A lone cysteine sits near the tail of our target, human large ribosomal subunit protein bL21m. Around it, a helix, strands and loops form the site for a nanobody.

Target: NSQSTSYLPGYVPKTSLSSPPWPEVVLPDPVEETRHHAEVVKKVNEMIVTGQYGRLFAVVHFASRQWKVTSEDLILIGNELDLACGERIRLEKVLLVGADNFTLLGKPLLGKDLVRVEATVIEKTESWPRIIMRFRKRKNFKKKRIVTTPQTVLRINSIEIAPCLL

Starting nanobody: QVQLQESGGGLVQAGGSLRLSCTTSGRTGRRLEDSWFRQAPGEEREFVGAILWIDGSTYYADSVKGRFTISRDNAKNTFYLQMNSLKTEDTAVYYCAAKIYNYDDGYYWNTYWGQGTQVTVSS

Structure prediction before any mutation:
Amino acid sequence: NSQSTSYLPGYVPKTSLSSPPWPEVVLPDPVEETRHHAEVVKKVNEMIVTGQYGRLFAVVHFASRQWKVTSEDLILIGNELDLACGERIRLEKVLLVGADNFTLLGKPLLGKDLVRVEATVIEKTESWPRIIMRFRKRKNFKKKRIVTTPQTVLRINSIEIAPCLL
Amino acid sequence: QVQLQESGGGLVQAGGSLRLSCTTSGRTGRRLEDSWFRQAPGEEREFVGAILWIDGSTYYADSVKGRFTISRDNAKNTFYLQMNSLKTEDTAVYYCAAKIYNYDDGYYWNTYWGQGTQVTVSS
């Protein structure tokens, strides 16, 4: 096994397209991988259909943040939403949903026919007052301001899943 | 408004067979799952079996595997539960259910339930 790839006298690169520093990956048989995937999908759909998954959790993207939630969680949104208290909404951007025995990952989001996360607006309030002070080193400058921000509290009512995997 | 109606229940002797039907009426969207449940007196409602719309796969509770078969007739908006080798333990009110997804701006499924049909298996 005597091979040499050199472009300059005495030069041997430490890594190249022909000899990377990581071990060669042995790919599984594509037919076997397809069959194994189908078996896993069938098992997960069975768990969903029969209700054998326990308590669900989800990661949702909402209000420019990601939230890991389960049923009956409260989440605090640091801004005012154009929603009334008592209003029920669906959190449509679901990144993943999981249970005791499985986790389903989106690419990047799960389909809307697979998972449903519902929430209720329960409170609209304000943050605690904060004092903001500014100092300028050269001018011995000091200003004080009291600030509150609007906040919205959501309750996660339910996380539901349907057996629509392929 | 979507409605499900069971039919075909009744009295049958142990070892016998019975076929239940569940017919969907009203305006429907895409179906996700058609399923059967049962509830004996004093017990909680129990999963019996389901057929998935995405690939036609069927799933059954262990207590009925090999004896019950779910099938569907898309032209009639009807799905069936064929119950063979019935046992007295199979006596219950049988309910059909369907998960139906609406594409319109609603973007969600709901589960619809039938009213139930009594199946009594005598010894």
């Amino acid at each position: 096994n005597s091979q040499s790839t050199s472009y300059l006298p005495g030069y041997v690169p430490k890594t190249s397209l022909s000899s990377p520093p990581w071990p060669e990956v042995v790919l599984p048989d594509p037919v076997e991988e397809t069959r194994h995937h189908a078996e896993v999908v069938k098992k997960v759909n069975e768990m969903i259909v029969t209700g054998q998954y326990g308590r669900l959790f989800a990661v949702v993207h909402f209000a420019s943040r990601q939230w890991k939630v389960t049923s009956e969680d409260l989440i605090l949104i640091g801004n005012e939403l154009d929603l009334a208290c008592g209003e029920r909404i669906r959190l449509e951007k679901v990144l993943l949903v999981g249970a005791d025995n499985f986790t389903l990952l989106g690419k990047p989001l799960l389909g809307k026919d697979l998972v449903r996360v519902e929430a209720t607006v329960i409170e609209k309030t304000e943050s605690w007052p904060r004092i903001i002070m500014r100092f300028r080193k050269r001018k011995n400058f000091k200003k004080k301001r009291i600030v509150t921000t609007p906040q919205t509290v959501l309750r996660i009512n339910s996380i539901e899943i349907a057996p629509c995997l392929l | 408004q979507v409605q499900l109606q069971e039919s075909g229940g009744g009295l049958v002797q142990a070892g016998g067979s019975l076929r239940l039907s569940c017919t969907t009426s009203g305006r429907t969207g895409r179906r996700l799952e058609d399923s059967w449940f049962r509830q004996a007196p004093g017990e909680e409602r129990e999963f019996v079996g389901a057929i998935l719309w995405i690939d036609g796969s069927t799933y059954y509770a262990d207590s009925v595997k090999g004896r019950f078969t779910i099938s569907r007739d898309n032209a009639k908006n009807t799905f069936y539960l064929q119950m063979n080798s019935l046992k007295t333990e199979d006596t219950a009110v049988y309910y059909c259910a369907a998960k139906i997804y609406n594409y319109d701006d609603g973007y969600y499924w709901n589960t619809y339930w039938g009213q139930g049909t009594q199946v009594t298996v005598s010894s």

All structures and binding outcomes here are computed, and none has been measured. Numbering runs sequentially along each chain, not by an antibody scheme. Each trial makes substitutions in the parent, the best nanobody so far, and is compared with it.

Problem: Binder G106 grazes target R90, while binder W109 lies against target residues 113–116 and 160–162. What happens with G to Y at position 106 and W to L at position 109?

Solution: The pair is predicted to be harmful. No reliable pose emerges. Leucine may be too small to replace tryptophan, but either substitution could be responsible.

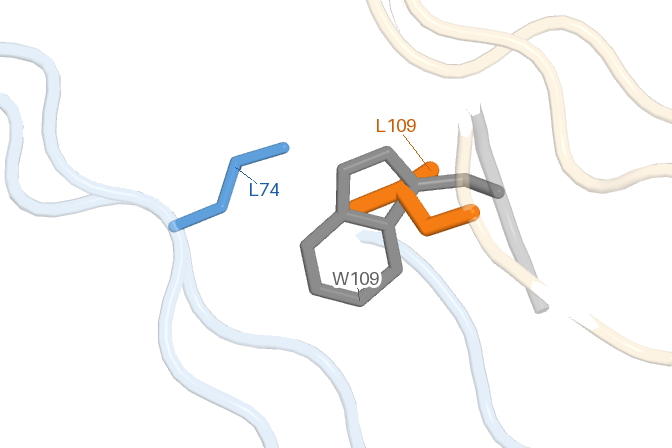
W to L at position 109 near target L74, with the old binder overlaid on the new pose (old side chain gray, new orange, target blue). Throughout, dashed lines are the polar contacts of just the one model drawn; the text counts only contacts that most of the models share.

Problem: Binder E33, in CDR1, rests on target P163. What does E to M at position 33 do?

Solution: It is computed to be strongly favorable, and this design becomes the parent. Methionine keeps target P163 and also reaches V49. That nonpolar patch probably prefers an uncharged neighbor to a carboxylate.

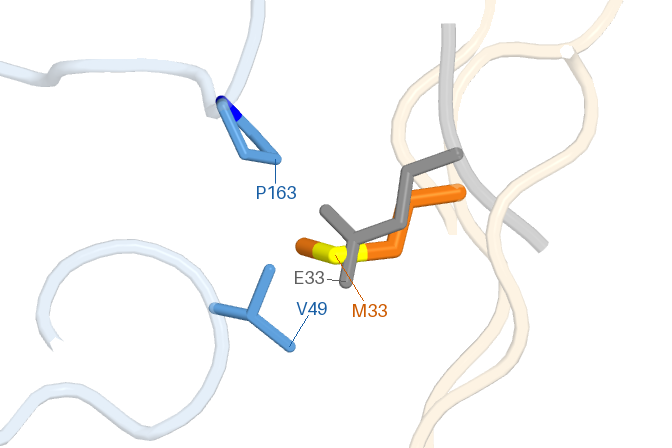
E to M at position 33, with target V49 and P163.

Problem: Binder W109 spans target D113, R116 and 160–162, and binder N110 hydrogen-bonds to R116. How about W to Y at position 109 with N to D at position 110?

Solution: Together they are predicted to be very harmful. Tyrosine bonds to the target's I161 backbone but packs only against A162, and aspartate finds no steady partner. Losing the broad indole ring is a plausible cause, though it is not isolated.

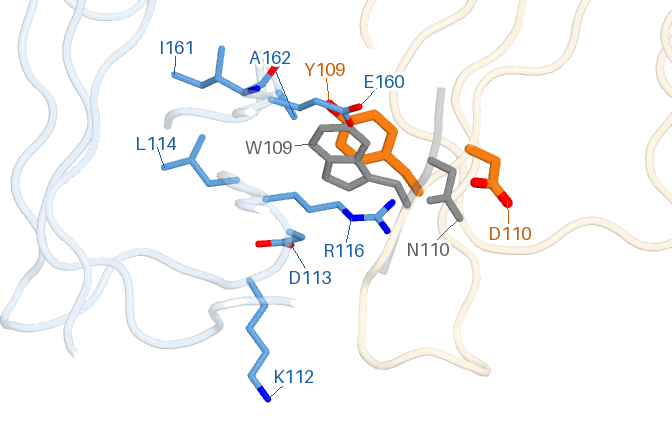
W to Y at position 109 and N to D at position 110, with target D113, R116, I161 and A162.

Problem: Binder M33 touches target V49 and P163, while binder Y103 has no steady contact. What follows from M to E at position 33 and Y to D at position 103?

Solution: The computed result is unfavorable. The pose shifts, glutamate loses target V49, and aspartate stays unengaged. This fits a patch that dislikes charge, although position 103 may contribute.

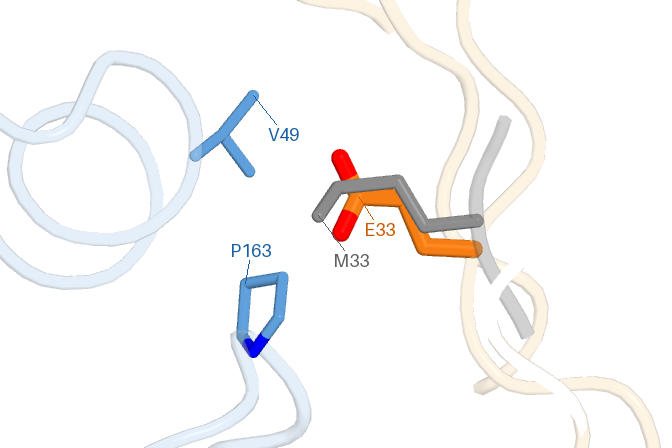
M to E at position 33, with target V49 and P163.

Problem: With binder M33 on that same patch and binder N110 bonded to target R116, what of M to A at position 33 and N to Y at position 110?

Solution: Predicted to be helpful as a pair, both are carried forward. Alanine keeps only target P163, while tyrosine lies against target R116 and hydrogen-bonds to R90. Binder R30 regains a salt bridge to target D113. The tyrosine's reach or the room left by alanine could explain the gain.

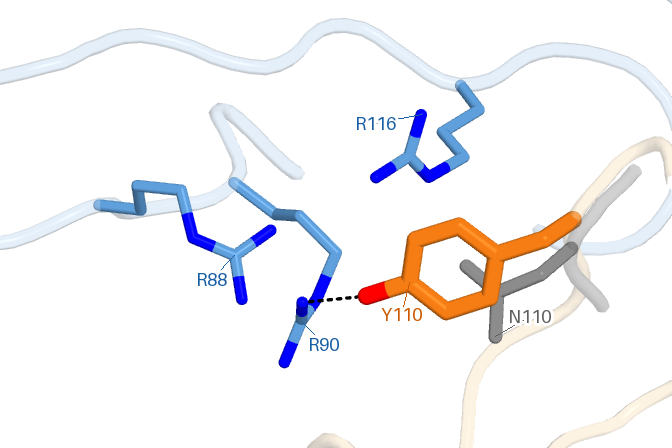
N to Y at position 110, with target R88, R90 and R116.

Problem: Binder Y59 covers K42, E46 and V49 on the target helix, and binder W109 now bonds to the target backbone at K112 and D113. What about Y to K at position 59 and W to F at position 109?

Solution: This is computed to be highly unfavorable, leaving no trustworthy pose. Phenylalanine lacks tryptophan's ring NH and lysine lacks a flat packing face, and either loss may matter.

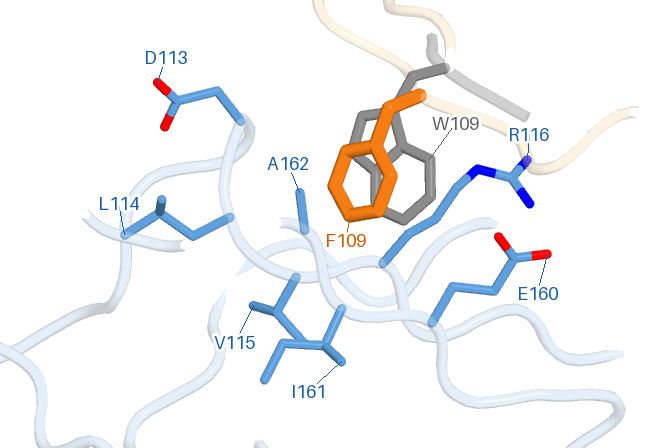
W to F at position 109, with target residues 113–116 and 160–162.

Problem: Binder N102 has no stable target contact, and binder Y110 touches target R90 and R116. How do N to D at position 102 and Y to N at position 110 fare?

Solution: The combination is predicted to be helpful and becomes the parent. Asparagine still rests on target R116. The aspartate makes no steady contact, but binder D105 gains a salt bridge to target R116, and binder K99 bonds to the target's I161 backbone. CDR3 may have settled differently, though neither substitution can be credited alone.

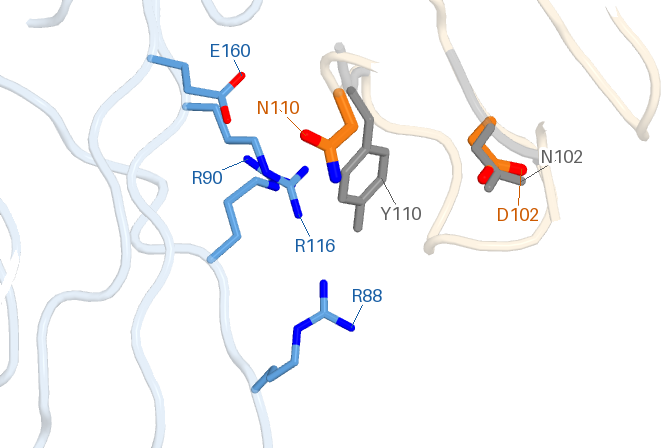
Y to N at position 110 and N to D at position 102, with target R90, R116 and E160.

Problem: Binder L52 touches target N45, V49 and P163, and binder Y59 touches target E46 and V49. What comes of L to G at position 52 and Y to E at position 59?

Solution: They are predicted to be very harmful, and the pose is uncertain. Likely costs are lost nonpolar packing and a negative charge near target E46.

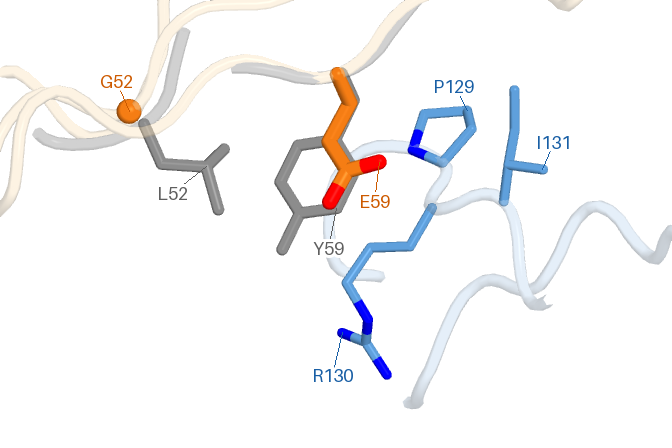
Y to E at position 59 and L to G at position 52, with the old binder overlaid on the new pose and target P129, R130 and I131.

Problem: Binder L32 sits against target D113 and C164. What does L to F at position 32 change?

Solution: It is predicted to be harmless but no better, so the parent stays. The ring adds target A162, while contacts elsewhere lapse, including binder D105's salt bridge. Gains and losses may cancel.

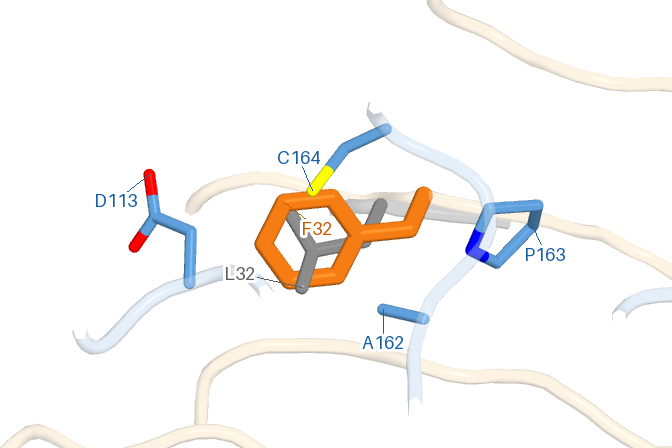
L to F at position 32, with target D113, A162 and C164.

Problem: Binder Y108 lies against target R90, K112 and R116 and bonds to the backbone of K112 and V115. What about Y to P at position 108?

Solution: This substitution is computed to be strongly unfavorable. Proline retains only target R90, and CDR1 loses packing too. Its small, rigid ring probably cannot span these long side chains and may distort the loop.

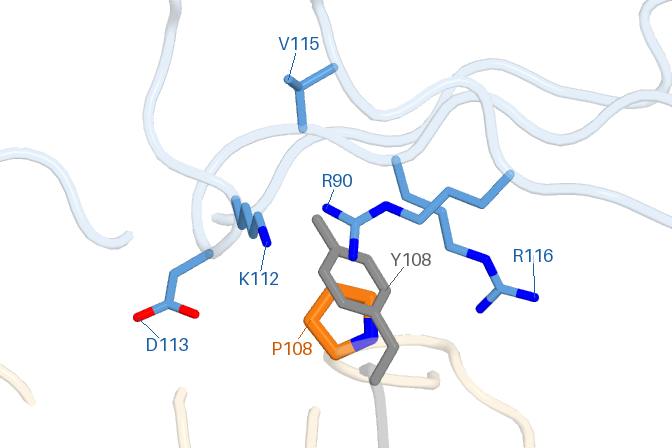
Y to P at position 108, with target R90, K112 and R116.

Problem: Binder I54 meets C164 and L166 in the target's tail. How does I to K at position 54 fare?

Solution: The predicted effect is neutral, and the parent is kept. Lysine still touches target L166, perhaps because its hydrocarbon stem partly replaces isoleucine.

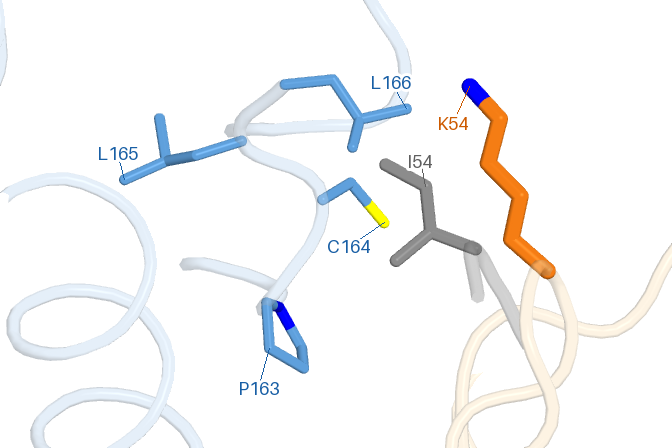
I to K at position 54, with target residues 163–166.

Problem: Binder I54 still meets that tail, and binder Y103 has no steady partner. What if I to K at position 54 comes with Y to D at position 103?

Solution: Now the change is predicted to be very harmful. Lysine only brushes target L165 and L166, and binder R30 and L32 lose target D113. Since the lysine alone is tolerated, suspicion falls on position 103 or the combination. The aspartate has no steady contact either, so its effect may be indirect.

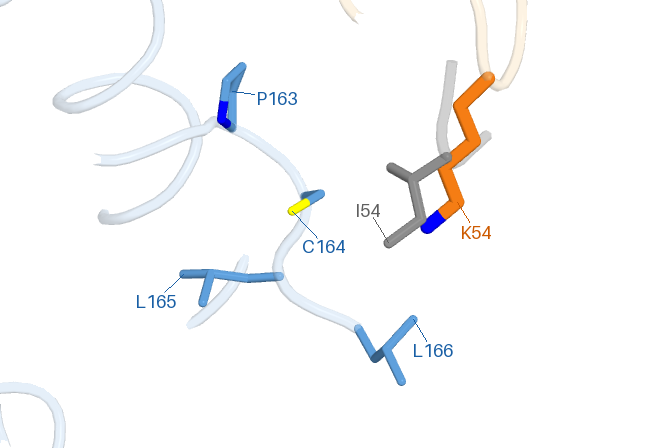
I to K at position 54, with target P163, C164, L165 and L166.

Problem: Binder Y101 hydrogen-bonds to target D113, and binder W109 bridges the target segments around R116 and I161. What of Y to Q at position 101 and W to L at position 109?

Solution: The pair is computed to be highly unfavorable, with no dependable pose. Losing tryptophan is again a likely cause, and again it is not isolated.

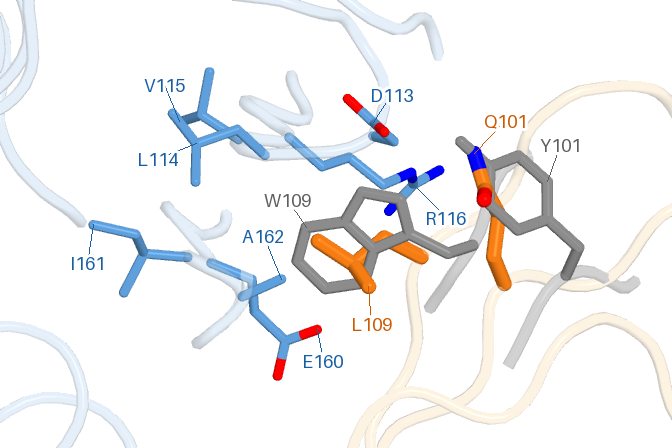
W to L at position 109 and Y to Q at position 101, with target D113, R116 and I161.

Problem: Binder Y108 contacts target R90, K112 and R116, and binder T111 bonds to target E160. What happens with Y to W at position 108 and T to N at position 111?

Solution: They are predicted to be harmless, without displacing the parent. Tryptophan keeps those packing partners and adds target E92, while asparagine preserves the bond to E160. Another large aromatic ring seems able to do tyrosine's job.

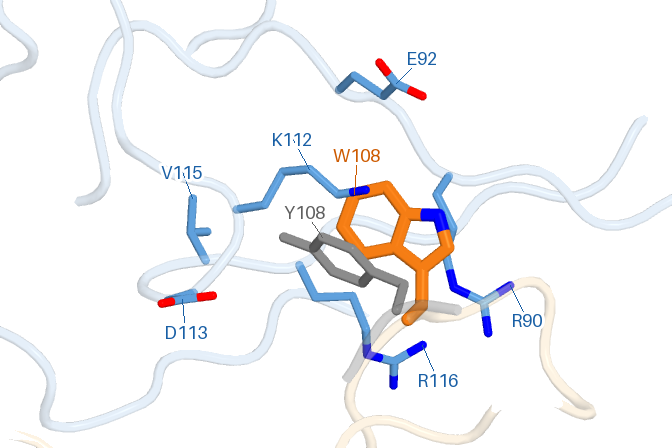
Y to W at position 108, with target R90, E92, K112 and R116.

Problem: Binder L32 touches target D113 and C164, and binder T111 bonds to target E160. How about L to N at position 32 with T to N at position 111?

Solution: This pairing is computed to be unfavorable. The pose shifts, binder N32 moves to target P163, and binder N111 has no steady contact. Because N111 is tolerated in the previous trial, losing nonpolar bulk at position 32 seems the likelier cause.

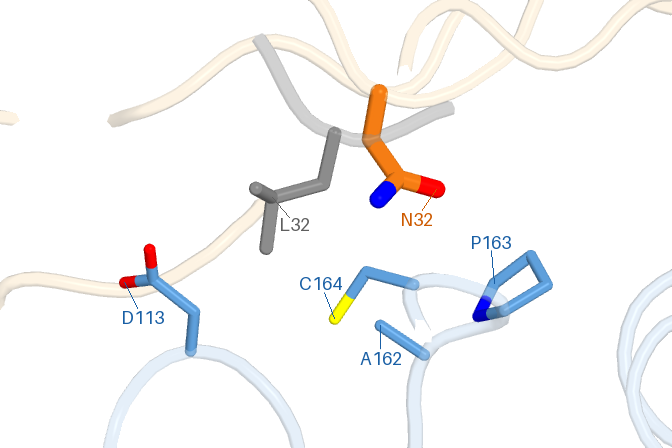
L to N at position 32, with target D113, P163 and C164.

Problem: Binder Y108 both packs against the target's basic side chains and bonds to its backbone. What does Y to Q at position 108 do?

Solution: Glutamine is predicted to be very harmful, and no convincing pose remains. It can form hydrogen bonds, so the missing aromatic surface is probably what matters.

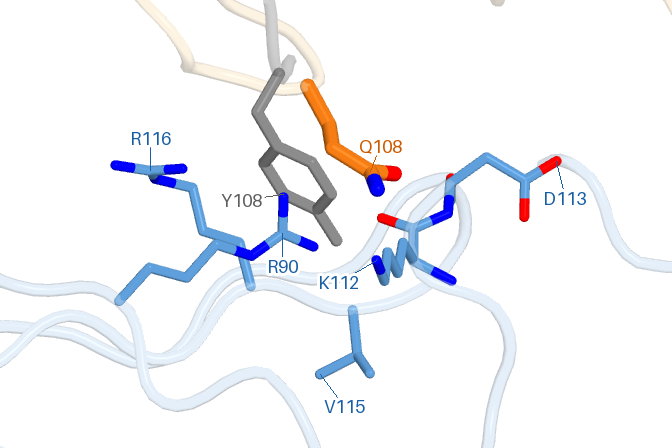
Y to Q at position 108, with target R90, K112 and R116.

Problem: Binder K99 bonds to the target's I161 backbone and touches A162 and P163, while binder Y108 spans target R90, K112 and R116. What follows from K to I at position 99 and Y to P at position 108?

Solution: The computed outcome is strongly unfavorable. Isoleucine keeps only target P163, and proline only target K112. Proline is damaging by itself, so isoleucine's share is unclear.

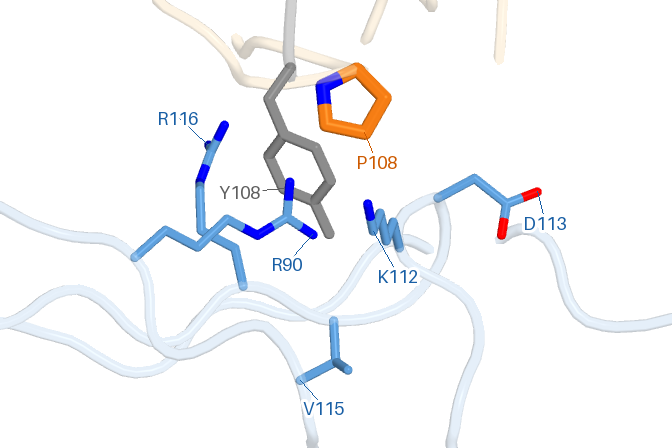
Y to P at position 108, with target R90, K112, V115 and R116.

The best design comes from the seventh trial. It differs from the start by E to A at position 33 and N to D at position 102, which together are computed to be strongly favorable, and its interface is confidently predicted.

Final nanobody: QVQLQESGGGLVQAGGSLRLSCTTSGRTGRRLADSWFRQAPGEEREFVGAILWIDGSTYYADSVKGRFTISRDNAKNTFYLQMNSLKTEDTAVYYCAAKIYDYDDGYYWNTYWGQGTQVTVSS

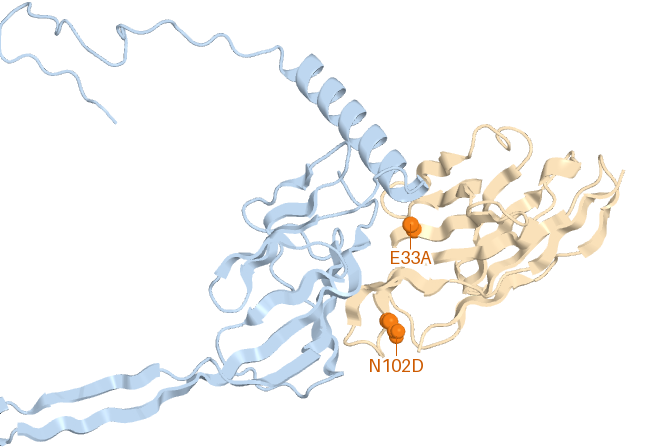
The final complex, with the target pale blue, the binder pale orange and side chains that differ from the start as orange spheres.

The predictions favor a binder with two large aromatics in CDR3: tyrosine or tryptophan at position 108, against target R90, K112 and R116, and tryptophan at 109, between target residues 113–116 and 160–162. Around them, binder K99, Y101, D105 and T111 supply polar links. Near target V49, P163 and C164, the predictions favor nonpolar side chains, with leucine or phenylalanine at binder position 32 and alanine or methionine at 33, while position 54 tolerates lysine.

They argue against glutamate at 33 and against proline or glutamine at 108. On the evidence of paired substitutions only, they also favor keeping binder L52, Y59 and W109, and avoiding asparagine at 32 and aspartate at 103.